# A nanobody against a charged helical surface

How do you grip a surface where opposite charges crowd around a small hydrophobic patch? Charged side chains give up water when buried, so they generally need partners, while nonpolar ones need a close fit. That is the problem posed by this mostly helical site on a helix-turn-helix domain-containing protein from Streptomyces.

Here is the target: MARWAELPAGLDRRERQLVVQLRRLKDHSGLSLSALGARTGYSRSSWERYLSGRAPVPRAAVIGLAEACGVDPTRLLALHEVATEHRAGPPRSSRTSGGRGHQPAKARKARGAAMEPI

And here is our starting nanobody: EVQLVESGGGVVQPGGSLRLSCAASGSIFSDNVMAWYRQAPGKQRELVALITTRGNTNSADSVKGRFTISRVNAKDTVYLQMNSLRPEDTALYYCYMFRYSDDTILDYWGQGTLVTVSS

Predicted complex (target, then binder):
């Protein structure tokens, strides 16, 4: 049963493995994307993008998924650090991120599309 | 195949400092994460701080500004400098190493070193 779309071919090997592990954990948990959203504070559409490999998975999302599933996040967090480290760009700990509450706008820019509800 | 040996634990008064160390022995590859976890009696084990082979770090909010993680890659040794210690920092501190090599995910735990903060 092909429940998950194939991950992008150009995805880094380490990022691919992170997404595969997150998919397995979600599938084992029986949680829907909507239930995961309610438990983690990320929208259903954000989870679709994370688990399809179309957007990088935030550290807090990895922790949230593990906690929602009742699983120790240790191995997933370590894998996330390795995967993130091979990405070009700014350091993950930006000082302007005063909390995810000040960044709901990332999801709000997609309102009116079928990708992510507000 | 990999063994993690922690040291540096002990008893210290509130406001004091300790430095933990953890040396990895055995076969080590470059893509890894080393970390300190702690577990207080009756509580779940929690991340204290981690550091990647490239030197990127992350720390729990409860220890930011007080604890500093560092590593010496040539020796695969990680350190935790703990300053301004509080009674709530009392716990068994575990060294943890994650590695990703040859599409294999492996992780390892030390046996722990006890830190007691009490007057």

Numbering runs sequentially along each chain, without antibody conventions. Every structure and binding outcome here comes from computation, not measurement.

At the outset, the binder's F98, in CDR3, rests on the target's R75, A78, L79 and V82. CDR2 hydrogen-bonds to target E85, and binder aspartates pair with target R13, R14 and R75. Mutations are always in the binder, and each mutant is built on and compared with the best design so far.

## CDR2 and CDR3 at the charged edges

We begin with L50Y+R54Q in CDR2. L50 lies against target E81, while R54 leans on E85 and hydrogen-bonds to its backbone. This mutant ranks far worse, and the model cannot place it confidently. Added bulk or lost positive charge could be responsible.

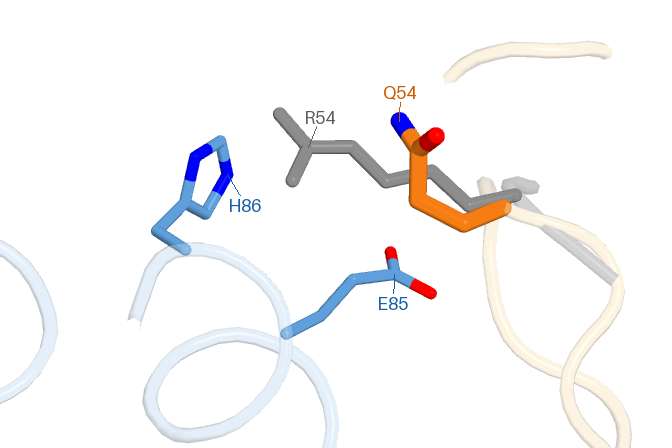
R54Q overlaid on the earlier pose near target E85 and H86, with the old side chain gray, the new one orange and target residues blue. Dashes in these pictures mark polar contacts in a single prediction; some don't hold up in repeat predictions, and the text doesn't count them.

In N58E+D103S, N58 only grazes target R59 and E81, whereas D103 forms a salt bridge with R13. The pair is predicted to weaken binding greatly, and no reliable pose emerges. Serine cannot keep that bridge, and glutamate may repel E81.

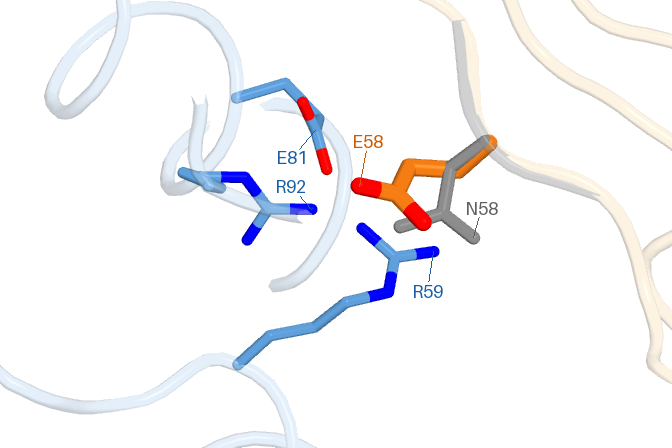
N58E overlaid near target R59 and E81.

Now take T53S+I105P. T53 brushes target E85, and I105, in CDR3, rests against Q17 and R75. This ranks better and becomes the best design so far. Curiously, S53 has no lasting contact, and P105 only skims Q17 and R75. The gains lie elsewhere: binder D31 packs against and hydrogen-bonds to target H86, and binder D102 pairs with R13. Proline may shape the loop favorably, but we cannot separate it from the serine.

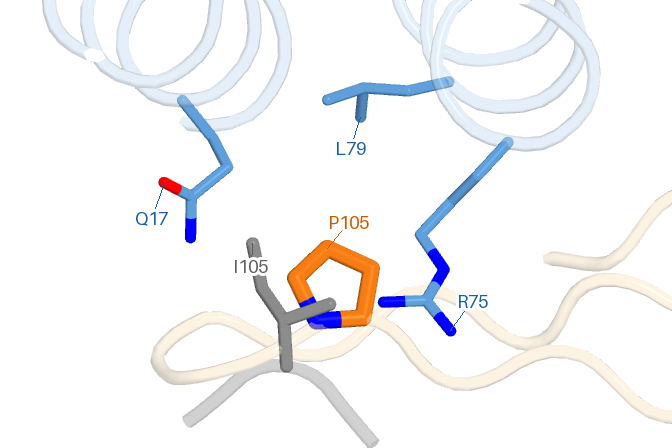
I105P beside target Q17, R75 and L79.

N58T+Y96I changes N58, now without a steady partner, and Y96, which lies on target T74. The model finds this mutant far less likely to bind and gives no dependable pose. I suspect the loss of the ring, since only Y96 had a contact to lose.

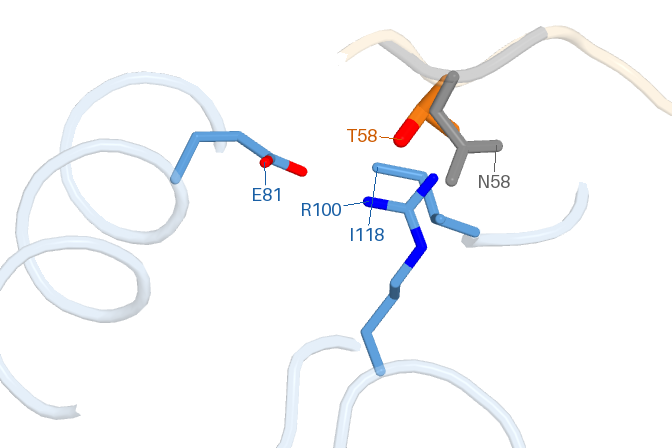
N58T overlaid near target E81.

L50Y+R54A revisits CDR2. L50 still meets target E81, while R54 now touches E85, H86 and P91 and hydrogen-bonds to H86 and the backbones of E85 and G89. The ranking is much worse, with no trustworthy placement. Alanine could supply none of those side-chain bonds, though the tyrosine is also a suspect.

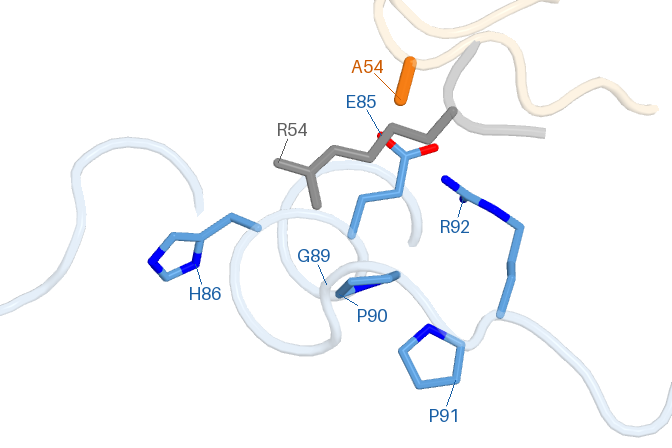
R54A near target E85, H86, G89 and P91.

R54Q+D107H alters that same network along with D107, which forms a salt bridge with target R75. It is predicted to be very harmful, and the pose is uncertain. Removing two charges that each complement their surroundings is a plausible cause.

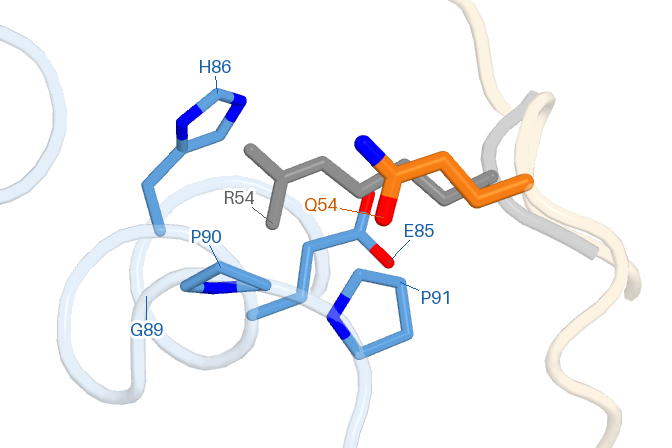
R54Q overlaid near target E85, H86 and G89.

## Around the hydrophobic patch

Y96Q+Y100R replaces both CDR3 tyrosines. Y96 covers target T74, while Y100 touches R14, Q17, L79 and V82 and hydrogen-bonds to the R13 backbone. Predicted binding diminishes sharply, leaving no convincing complex. Arginine may be unwelcome near R13 and R14, and glutamine lacks the ring's broad face.

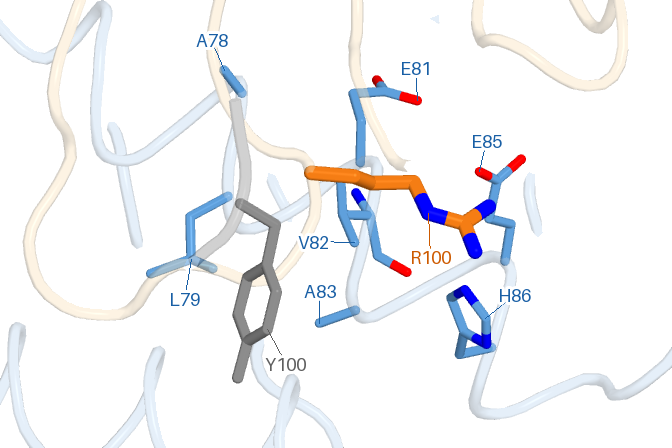
Y100R overlaid near target L79 and V82.

With L50Y+P105A, we change the leucine on target E81 and the proline skimming Q17 and R75. This ranks far worse, without a settled pose. All three mutants containing L50Y fare this way, suggesting that tyrosine is too bulky here, although it never appears alone.

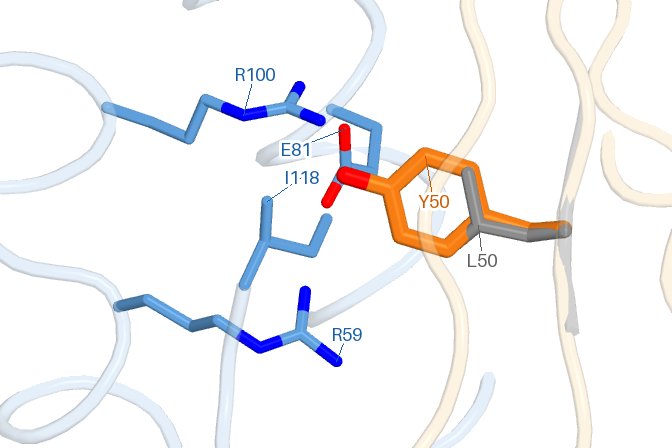
L50Y overlaid near target R59 and E81.

Y100I+D103Q swaps the tyrosine spanning target R14, Q17, L79 and V82, plus D103, which at this stage makes a backbone hydrogen bond to Q17. The mutant is much less likely to bind, by the model, and its placement is unresolved. Isoleucine may fit poorly, or the lost negative charge near R13 may matter.

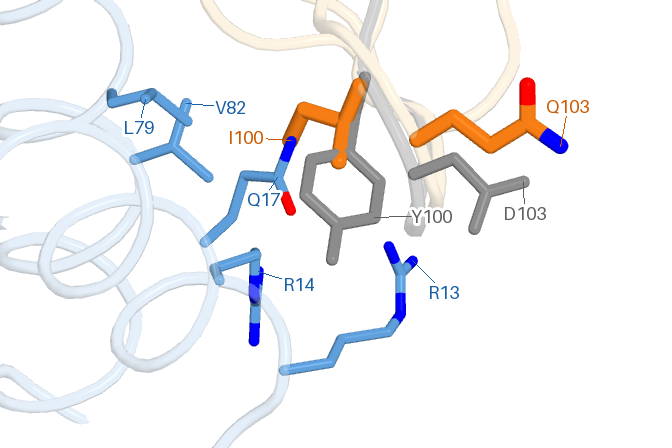
Y100I+D103Q near target R13, R14, Q17 and L79.

N58R+Y100L replaces that same tyrosine and N58, which has no steady contact. It is predicted to strengthen binding, so we carry both mutations forward. The pose shifts, and R58 forms a salt bridge with target E81 while lying against R59, despite their like charges. L100 keeps contact with R14, Q17 and L79. Binder D31 settles onto R14, leaving H86 and the like-charged E85, and D103 takes over from D102 in pairing with R13. Better charge matching may explain the gain, though neither mutation can claim it alone.

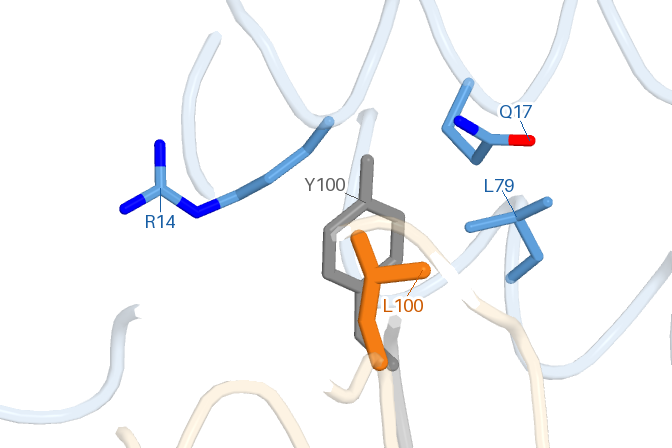
Y100L beside target R14, Q17 and L79, with the old binder overlaid on the new pose.

In T52G+F98I, T52 packs against and hydrogen-bonds to target E85, and F98 spans R75, A78, L79 and V82. The result ranks far worse. G52 hardly reaches E85, and I98 retains only L79. The binder shifts and picks up contacts elsewhere, but its framework R45 loses a salt bridge to target D72. Both smaller residues probably leave too much surface uncovered.

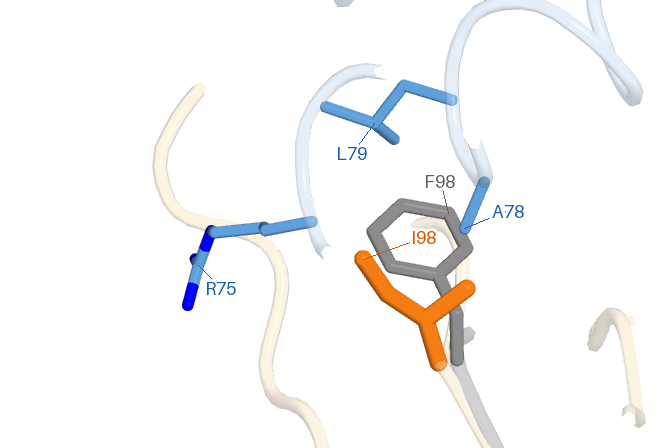
F98I beside target R75, A78 and L79, with the old binder overlaid.

## CDR3, CDR1 and the target's arginines

S101G+P105V changes S101, which has no regular partner, and P105, now resting on target Q21 and R75. The ranking is essentially unchanged, so we keep the best design so far. G101 also stays free, and V105 meets Q17 and R75 in a shifted pose. Binder D103 loses its bonds to R13 and Q17, so neither those bonds nor the proline seems indispensable.

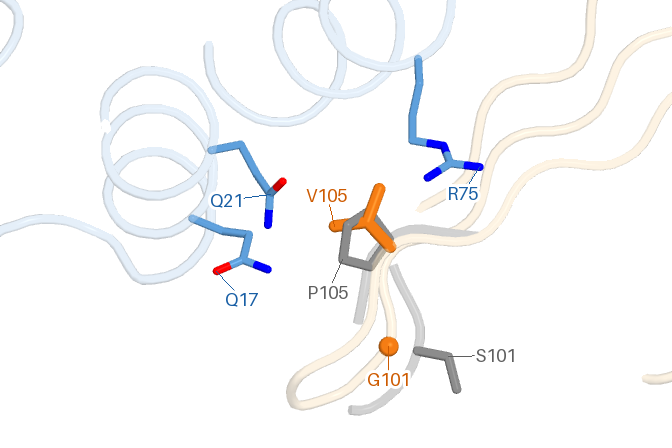
S101G+P105V near target Q17, Q21 and R75, with the old binder overlaid.

D31K+P105H alters that proline and CDR1's D31, which touches target V82 and forms a salt bridge with R14. Binding is predicted to weaken severely, with no credible pose. Lysine would turn attraction to R14 into repulsion, and histidine may crowd R75.

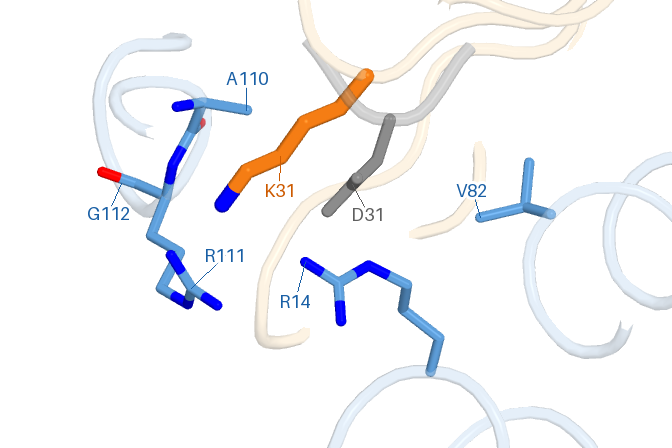
D31K overlaid near target R14 and V82.

D31S+Y96V changes the same aspartate and Y96, now lying across target T74 and A78. This too ranks much worse and yields no firm placement. Giving up a salt bridge and an aromatic surface together could account for it.

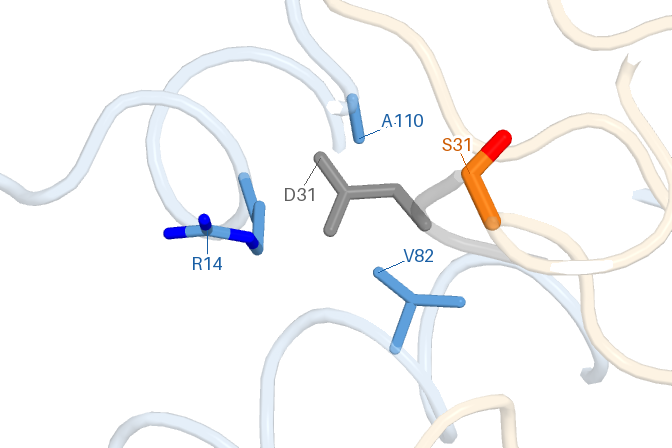
D31S overlaid near target R14 and V82.

## The contacts with T74, E81 and E85

Y96F+S101T removes the hydroxyl from the ring on target T74 and A78, and adds a methyl to the unengaged S101. The model predicts substantial harm. F96 has no steady contact, while T101 gains a backbone hydrogen bond to Q17. In the shifted pose, binder R45 and D103 lose their salt bridges to D72 and R13. The hydroxyl may help seat the ring, but the threonine could also be responsible.

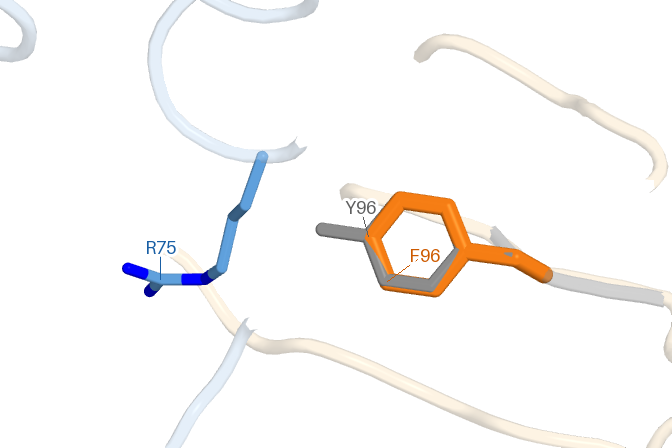
Y96F near target R75, with the old binder overlaid.

L50I+T52S modifies the leucine against target E81 and the threonine that packs on and hydrogen-bonds to E85. It ranks worse. The pose shifts, with I50 still touching E81 and S52 keeping the hydrogen bond but losing the packing. Threonine's methyl may matter, as may leucine's shape.

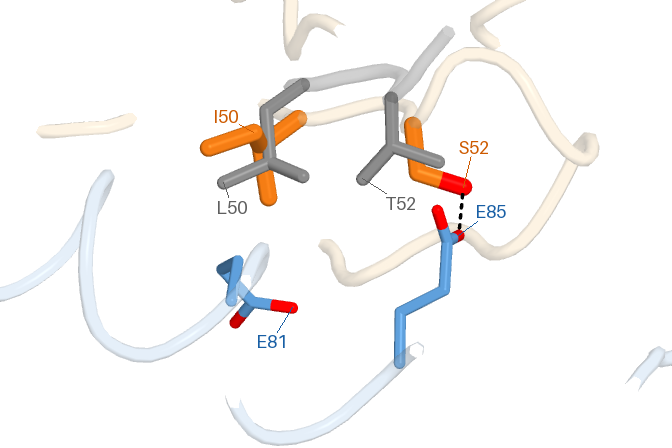
L50I+T52S beside target E81 and E85.

## The whole interface

The best design overall carries T53S+N58R+Y100L+I105P. It ranks far better than the start, and its predicted interface is confident.

Its sequence is: EVQLVESGGGVVQPGGSLRLSCAASGSIFSDNVMAWYRQAPGKQRELVALITSRGNTRSADSVKGRFTISRVNAKDTVYLQMNSLRPEDTALYYCYMFRLSDDTPLDYWGQGTLVTVSS

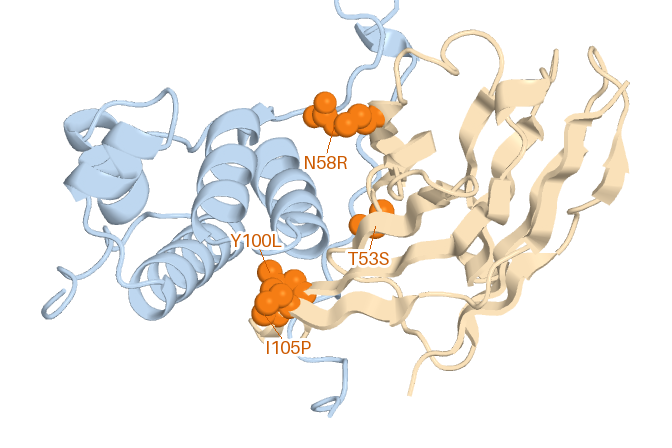
The final complex, with the target pale blue, the binder pale orange and side chains that differ from the start as orange spheres.

So what does this target want? Because the mutations come in pairs, each preference is an inference. The predictions favor a broad aromatic at binder position 98 over target A78, L79 and V82, with leucine at 100 and tyrosine at 96. Framework Y37 and W109 help cover target T74, and compact proline or valine suits binder position 105.

Around that center, they favor complementary charges: binder aspartates at 31, 107 and, less strictly, 103 facing target R14, R75 and R13, and binder arginines at 45 and 58 facing target D72 and E81. Binder L50 rests on E81, while T52, R54 and N56 supply hydrogen bonds to E85.

The predictions argue against tyrosine at 50, replacing R54 or Y96, shrinking T52 and F98, and adding positive charge beside target R13 and R14.